User: The target is a YCII-related domain-containing protein from Enterobacterales, and the binder is an antibody Fv.

Target sequence: MLHAITLEYAGTKHELEKYIDAHKKWLAENIKQGRVVFAGPLEDGTGGFILAHGTESAAVVEMLSDDPFVHQGLVRVEIKTIEPAICSGHFYAGWAGEAKSL

Starting design: VH: QVQLVQSGAEVKKPGASVKVSCKASGYTFILNFIEWVRQAPRQGLEWMGEIFPLNALTRLNQKFKDRVTMTRDTSTSTVYMELSSLRSEDTAVYYCARSELSSALDYWGQGTLVTVSS VL: DIVMTQTPLSLSVTPGQPASISCRSSQSVESEIRPNALYWYLHKPGQPPQLLIYEISNRFSGVPDRFSGSGSGTDFTLKISRVEAEDVGVYYCMQALQLPLTFGGGTKVEIK

Here is the predicted structure of the unmutated complex.
């Protein structure tokens, strides 16, 4: 399962600045642990996107609960859970589930 | 499907308190703010405040700050709004609504009529 | 608090004709990280309010394309290209740039 996570800012710029370093550390740890595939800012500057990998939605919710931005109520969160069906030959097979590589 | 189901109508006397419940289903309860909005007879919509169910963080409209308490029960996916020291002008329909991305109030409860009369 | 002022207070519209509702804010509802914090709701008789338009111009799921939103800064407009009987109700704009969330006073739309 892949989990497409959108974070949109709900706090002030000042409030976000207080927690940005802790948020980045949280991201880095989850990438190192294999729970996050990639993350990056949205192009329009309104928030960020996280692609997570795991078998259980509950584990993704628990991971997000530890994000300083989420915990402090500084972002709004959307999660879309995806069963990969097709993927590029360049996409790591460990994240692709049973998707057909093209 | 996202659904918010509120407790039934209440009749109260001035000076009493009322506690309205809002039970959520069909989405990840702890990750979305719940907003409370009321509408008095022949009046517009008025935001009362919000609660973040993850940690019970609240942000209240200053107009109600001393009279409103918001709580939640994560085991039942329910939020509560309690309004104390009721006055006749608190007669209104009280709504809970889910706040989603961009702070849109995308799904609303059916509303709870609270009537305050002597 | 950001004050939201709607005009007109009411509209009486012949079915099939267009309608236009104005919403003005007491200060800009745009910021660098929240540039489009303006929303429209419809409150039909006997129903809870429903989201029509989010972030100035985006129609919520299931909202007909006869509804459109536009504007920037302090001036915003909701248009209904062809009013139908089911469009009767009170329309509200809302800003979500800062707390408290504030609504316009409402515009009642009815069929004549």

How does this design sit on the target?

Reply: Structures and outcomes here are computed, not measured, with each effect judged by comparing predicted interfaces. Binder residues are marked HC or LC for heavy or light chain, and unmarked residues are the target's. Numbering runs sequentially along each chain.

HC Thr28, HC Ile30 and HC Leu31 gather around the target's helical Val61, while the second HC loop covers Ser65, Val70, His71 and Gly73. The third HC loop lies across strands bearing Glu8, Arg76 and Glu78, and HC Glu50 forms a salt bridge with Arg76. The first LC loop meets Tyr9, Lys13 and Thr46.

User: What does the first trial give, with asparagine in place of HC Ser102 and phenylalanine in place of LC Ile33?

Reply: The pair is predicted to impair binding severely. In the parent sequence, meaning the best design so far, the backbone of HC Ser102 hydrogen-bonds to Glu8, and LC Ile33 rests against Tyr9 and Lys13. Both replacements are larger and may crowd the interface, but the variant has no reliable modelled position, and neither substitution can be singled out.

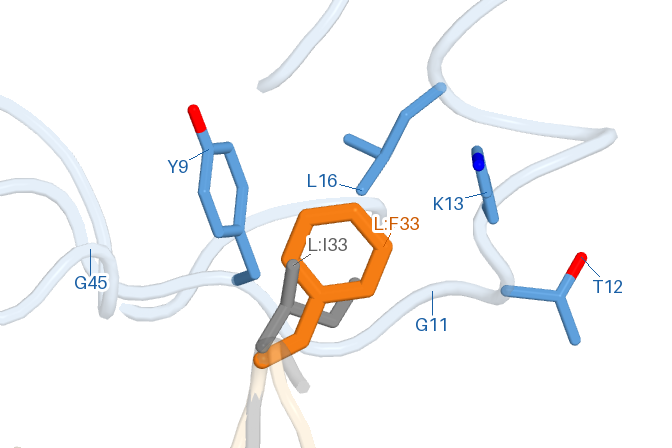
Phenylalanine (orange) in place of LC Ile33 (gray), with target Tyr9, Lys13 and Leu16 among the residues in blue. Here and below, any dashes link polar atoms that lie close in one sampled model; a bond that most other predictions lack is treated as absent in the text.

User: What about aspartate in place of HC Leu54?

Reply: This is predicted to impair binding greatly. The leucine covers Ser65, Val70 and His71 on a helical part of the target. No dependable complex emerges with aspartate, plausibly because it removes nonpolar surface and brings a charge that is costly to bury.

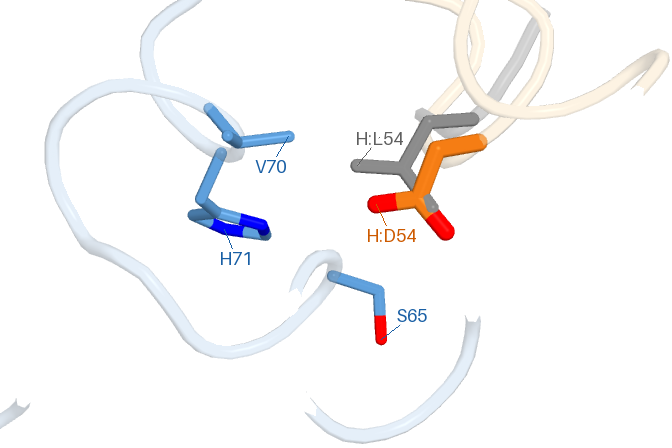
Aspartate in place of HC Leu54, beside target Ser65, Val70 and His71.

User: And leucine in place of LC Arg34, in the first LC loop?

Reply: A large impairment of binding is predicted. The arginine only grazes Tyr9 and Ala10, yet the leucine variant cannot be placed with confidence. Such faint contacts do not explain the size of the loss.

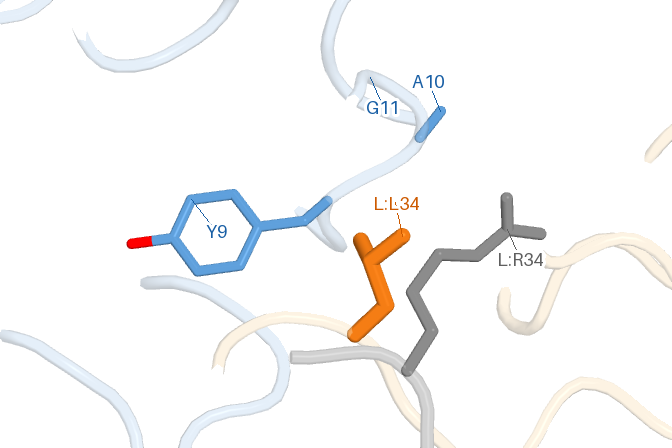
Leucine in place of LC Arg34, near target Tyr9, Ala10 and Gly11.

User: How does leucine in place of HC Phe52 fare?

Reply: It is predicted to improve binding and enters the parent sequence. The phenylalanine presses on Val70 and Gly73, whereas leucine just brushes them and His71. Meanwhile HC Leu57 gains contact with Gln72, and HC Arg59 hydrogen-bonds to that residue's backbone. A smaller nonpolar side chain may let the rest of the second HC loop settle closer.

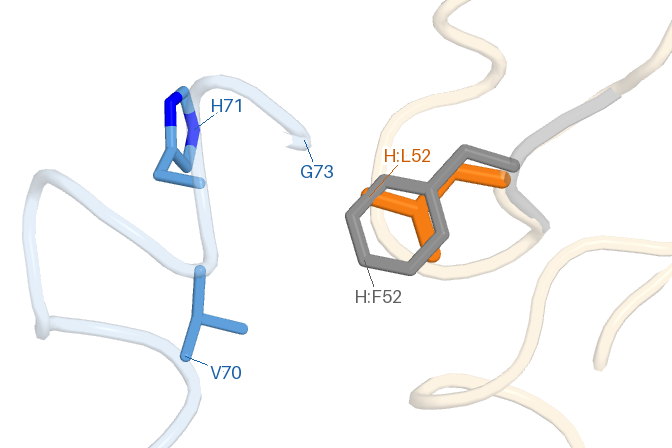
Leucine in place of HC Phe52, with target Val70, His71 and Gly73.

User: What follows from proline in place of HC Ser99 together with serine in place of LC Glu30?

Reply: Together they are predicted to improve binding, and both are carried forward. Proline trades a hydrogen bond to Arg76 for packing against it. Arg76 loses contact with HC Phe33 but is no longer near the like charge of HC Arg59. LC position 30 makes no lasting contact either way, although nearby LC Arg34 gains a hydrogen bond to the Ala10 backbone. The credit cannot be divided between the substitutions.

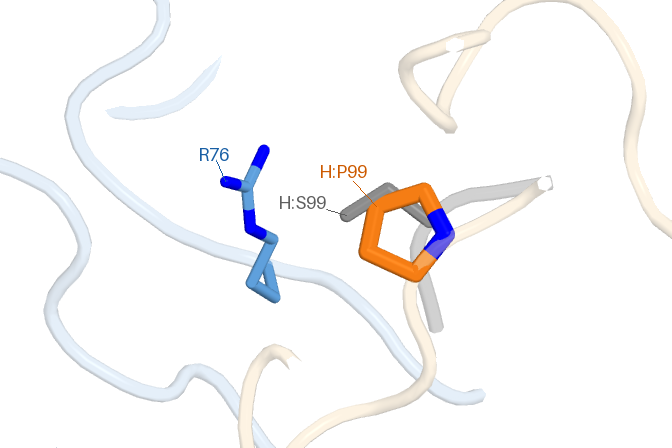
Proline in place of HC Ser99, next to target Arg76.

User: What happens with valine in place of LC Arg34?

Reply: Valine is predicted to impair binding. It still touches Tyr9 but gives up both packing and hydrogen bonding at Ala10. Since leucine also fares poorly, this position seems to suit a long polar side chain better than a nonpolar one.

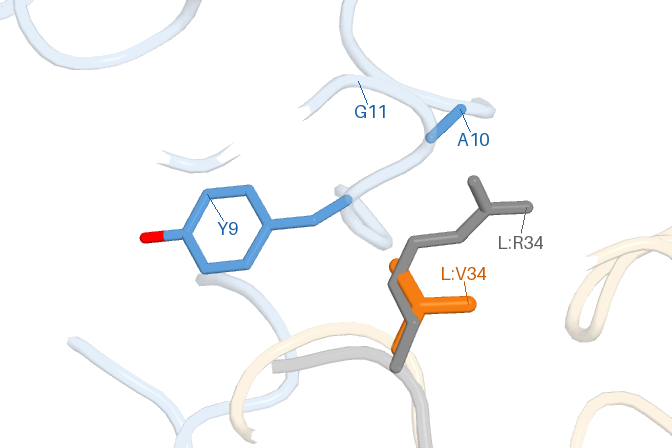
Valine in place of LC Arg34, alongside target Tyr9, Ala10 and Gly11.

User: How about serine in place of HC Phe33, plus tyrosine in place of HC Leu57?

Reply: That combination is predicted to impair binding sharply. Serine loses the phenylalanine's contact with Gly73, and tyrosine only skims Gln72. HC Thr28 and HC Ile30 leave Val61, and HC Arg59 loses its hydrogen bond to the Gly73 backbone. New contacts, including a salt bridge from HC Arg59 to Glu15, apparently do not compensate. Either substitution could drive the rearrangement.

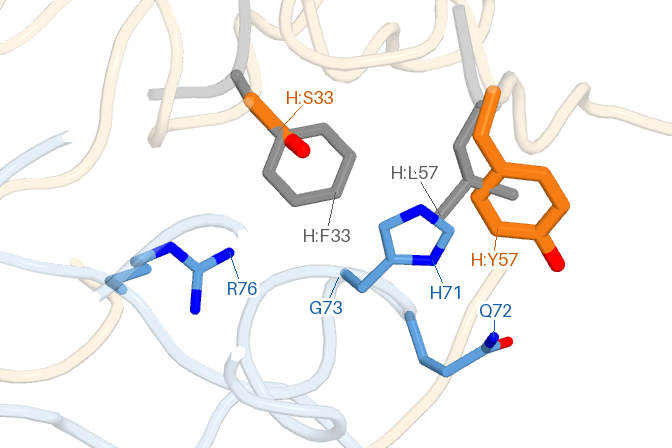
Tyrosine in place of HC Leu57 and serine in place of HC Phe33, with target His71, Gln72, Gly73 and Arg76.

User: What does serine in place of HC Leu101 do?

Reply: Predicted binding is essentially unchanged, and the parent sequence keeps leucine. That side chain spreads over Thr6, Glu8, Arg76 and Glu78, while serine hardly reaches the glutamates. Nonpolar packing on such a polar stretch of strand may be worth little.

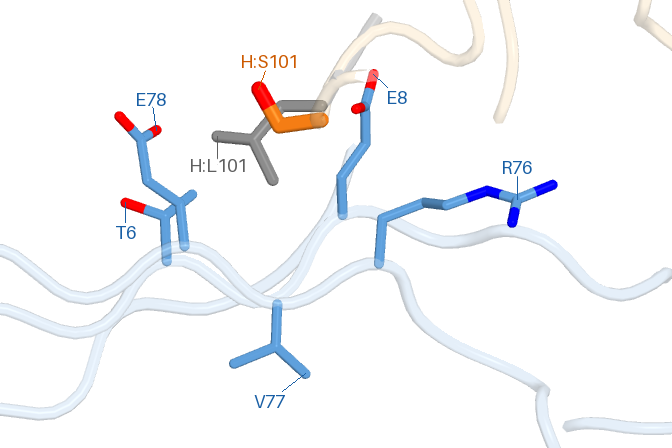
Serine in place of HC Leu101, facing target Thr6, Glu8, Arg76 and Glu78.

User: And aspartate in place of HC Leu52?

Reply: Here the prediction is a severe impairment of binding, with no trustworthy arrangement of the complex. Leucine makes only light contact with Val70, His71 and Gly73, but a carboxylate in that spot would probably lose water without finding a charged partner.

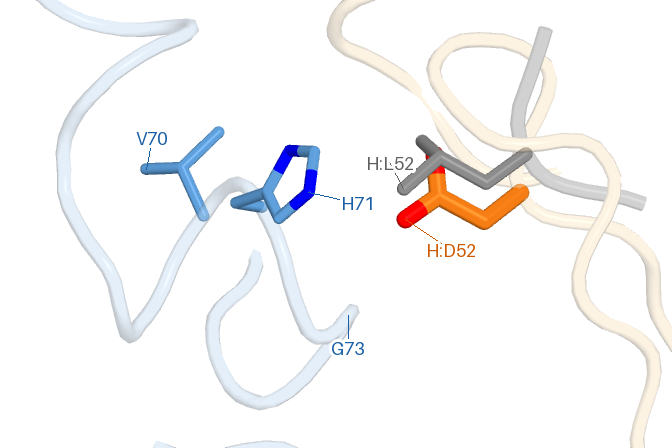
Aspartate in place of HC Leu52, near target Val70, His71 and Gly73.

User: What comes of leucine in place of HC Phe33 with glycine in place of HC Leu54?

Reply: These are predicted to impair binding heavily. Contact from HC position 33 to Gly73 becomes marginal, and glycine has no side chain to cover Ser65 and His71, though HC Leu31 picks up Ser65. Lost packing and a more flexible loop are both plausible causes, and this trial does not separate the substitutions.

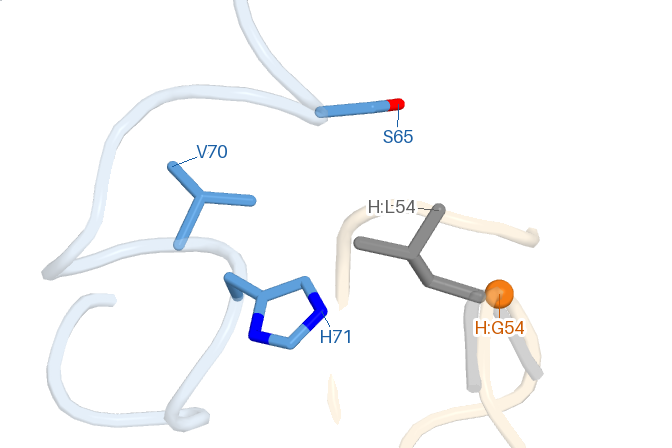
Glycine in place of HC Leu54, with target Ser65, Val70 and His71.

User: What is the effect of phenylalanine in place of HC Leu31?

Reply: It is predicted to impair binding. The ring keeps the leucine's contacts with Val61 and Leu64 and extends to Val70, Val77 and Ile79. However, HC Thr28 and HC Ile30 both lose Val61. The extra bulk may lever the first HC loop off the helix, so that one residue gains at its neighbours' expense.

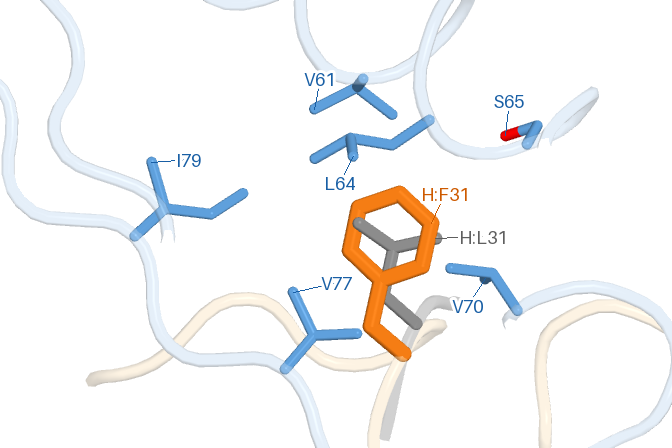
Phenylalanine in place of HC Leu31, among target Val61, Leu64, Val70, Val77 and Ile79.

User: And valine in place of HC Leu31, combined with proline in place of HC Leu52?

Reply: Binding is predicted to be greatly impaired. The parent's HC Leu31 lies on Val61 and Leu64, with HC Leu52 at the edge of Val70, but the variant's placement is too uncertain to give contacts. Valine may fall short, proline may distort the second HC loop, or both.

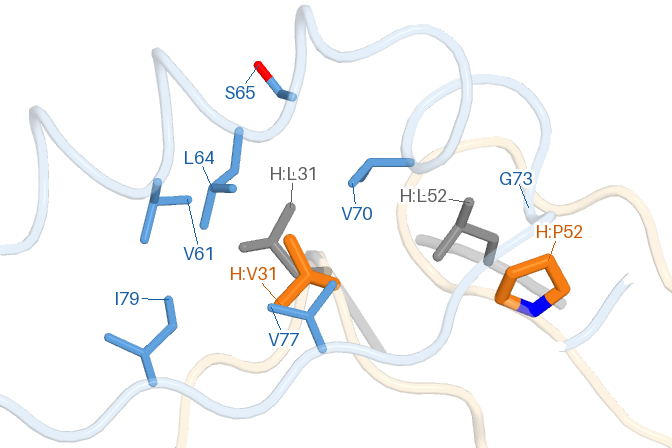
Valine in place of HC Leu31 and proline in place of HC Leu52, with target Val61, Leu64, Val70 and Gly73.

User: How does serine in place of HC Arg59 compare?

Reply: It leaves predicted binding about level and is not kept. Arginine hydrogen-bonds to the backbones of Gln72 and Gly73, while serine makes no stable contact. HC Glu100 also ceases to sit near the like-charged Glu78, which might offset the loss.

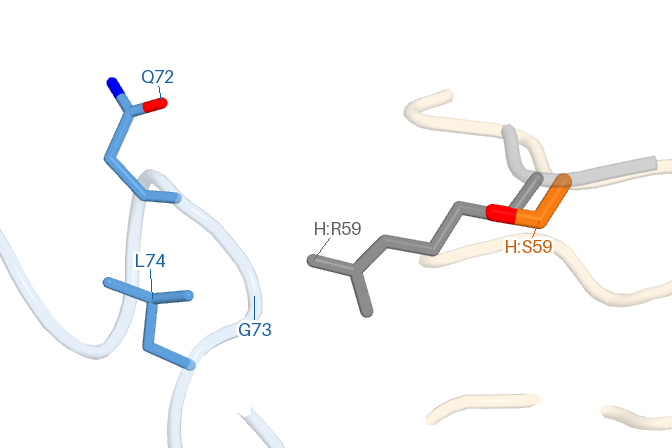
Serine in place of HC Arg59, beside target Gln72, Gly73 and Leu74.

User: What about serine in place of HC Pro99, along with leucine in place of LC Ile33?

Reply: The two are predicted to impair binding. Serine regains its hydrogen bond to Arg76, which again touches HC Phe33 and sits near the positive HC Arg59. Leucine meets Tyr9 and Lys13 as isoleucine does. This hints that proline is useful, though the accompanying LC substitution prevents a firm conclusion.

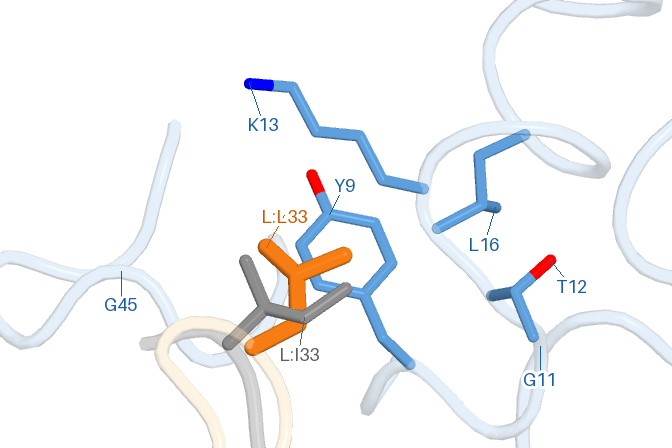
Leucine in place of LC Ile33, near target Tyr9, Lys13 and Leu16.

User: What does the trial of lysine in place of LC Ala37 show?

Reply: Lysine is predicted to improve binding, so it joins the parent sequence. Alanine has no persistent contact, whereas lysine just reaches Glu8 from the first LC loop. Its positive charge may ease repulsion between Glu8 and LC Glu55. The gain comes even though LC Arg34 loses its hydrogen bond to Ala10.

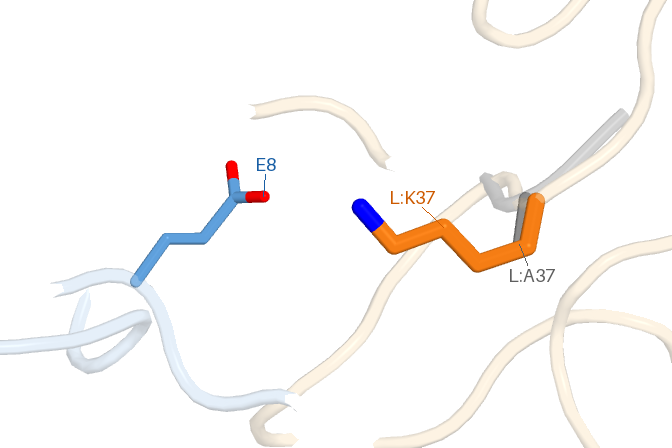
Lysine in place of LC Ala37, with target Glu8.

User: And threonine in place of HC Leu101?

Reply: No real change in binding is predicted, and leucine stays. Threonine gives up the packing on Thr6, Glu8, Arg76 and Glu78, and the backbone hydrogen bond from HC Ser102 to Glu8 goes too. As with serine, these contacts appear dispensable.

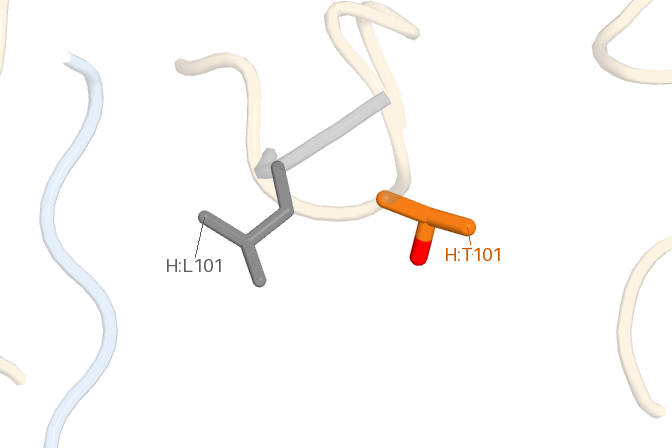
Threonine in place of HC Leu101, with the parent binder overlaid on the new pose and no target residue close enough to draw.

User: What results from aspartate in place of HC Glu100?

Reply: An improvement in binding is predicted, and the substitution is retained. Glutamate holds its negative charge near Glu78. Aspartate, one methylene shorter, avoids that approach and lightly touches the positive Arg76, so reduced repulsion is a likely explanation.

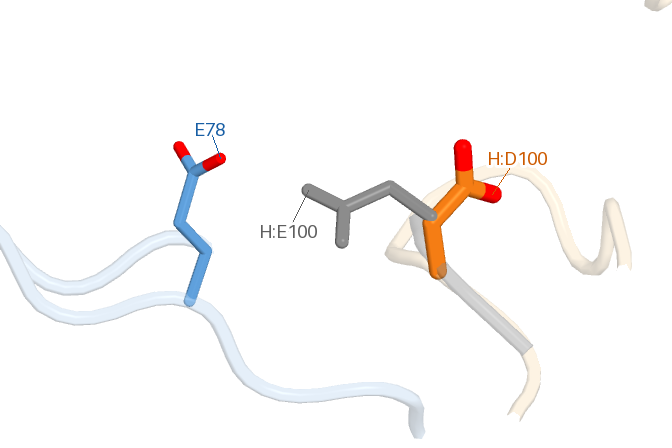
Aspartate in place of HC Glu100, shown with target Glu78.

User: How does methionine in place of LC Ile33 do?

Reply: It is predicted to make little difference to binding, so isoleucine remains. Both lie against Tyr9 and Lys13, suggesting that a flexible nonpolar chain of similar size can do the same job.

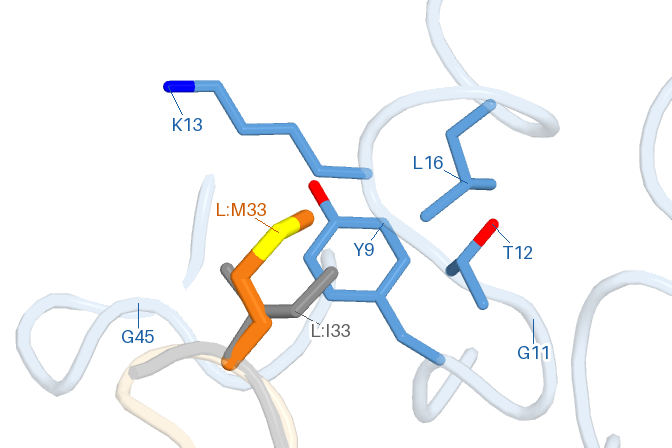
Methionine in place of LC Ile33, beside target Tyr9, Lys13 and Leu16.

User: Which design ranks best overall?

Reply: The best carries HC Leu52, HC Pro99, HC Asp100, LC Ser30 and LC Lys37. Together these are predicted to improve binding greatly over the start, and the interface is modelled with confidence.

Its sequence is: VH: QVQLVQSGAEVKKPGASVKVSCKASGYTFILNFIEWVRQAPRQGLEWMGEILPLNALTRLNQKFKDRVTMTRDTSTSTVYMELSSLRSEDTAVYYCARPDLSSALDYWGQGTLVTVSS VL: DIVMTQTPLSLSVTPGQPASISCRSSQSVSSEIRPNKLYWYLHKPGQPPQLLIYEISNRFSGVPDRFSGSGSGTDFTLKISRVEAEDVGVYYCMQALQLPLTFGGGTKVEIK

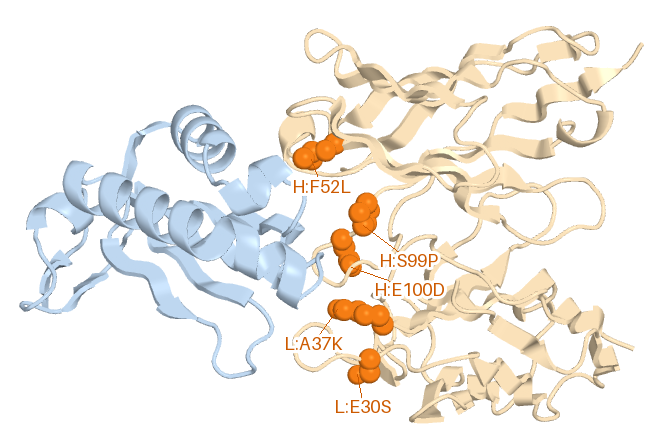
The whole final complex, with the target pale blue, the binder pale orange and side chains that differ from the start as orange spheres.

User: What does this target want from a binder?

Reply: The predictions favor moderately sized nonpolar side chains against its helical surface: HC Leu31 on Val61 and Leu64, supported by HC Thr28 and HC Ile30, and HC Leu54 on Ser65 and His71, with leucine at HC position 52. Alongside, HC Asn55 hydrogen-bonds to His71, while HC Leu57 and HC Phe33 cover Gln72 and Gly73, although their separate contributions are untested.

Over the strands, charge placement seems to count for more than packing. The favored design has the shorter acid at HC position 100, LC Lys37 near Glu8 and HC Pro99 against Arg76. Near Tyr9, the predictions prefer isoleucine or methionine at LC position 33 and arginine at LC position 34. HC positions 59 and 101 tolerate small polar residues.

They argue against aspartate at HC positions 52 and 54, phenylalanine at HC positions 31 and 52, branched nonpolar residues at LC position 34, and an acid that reaches toward Glu78.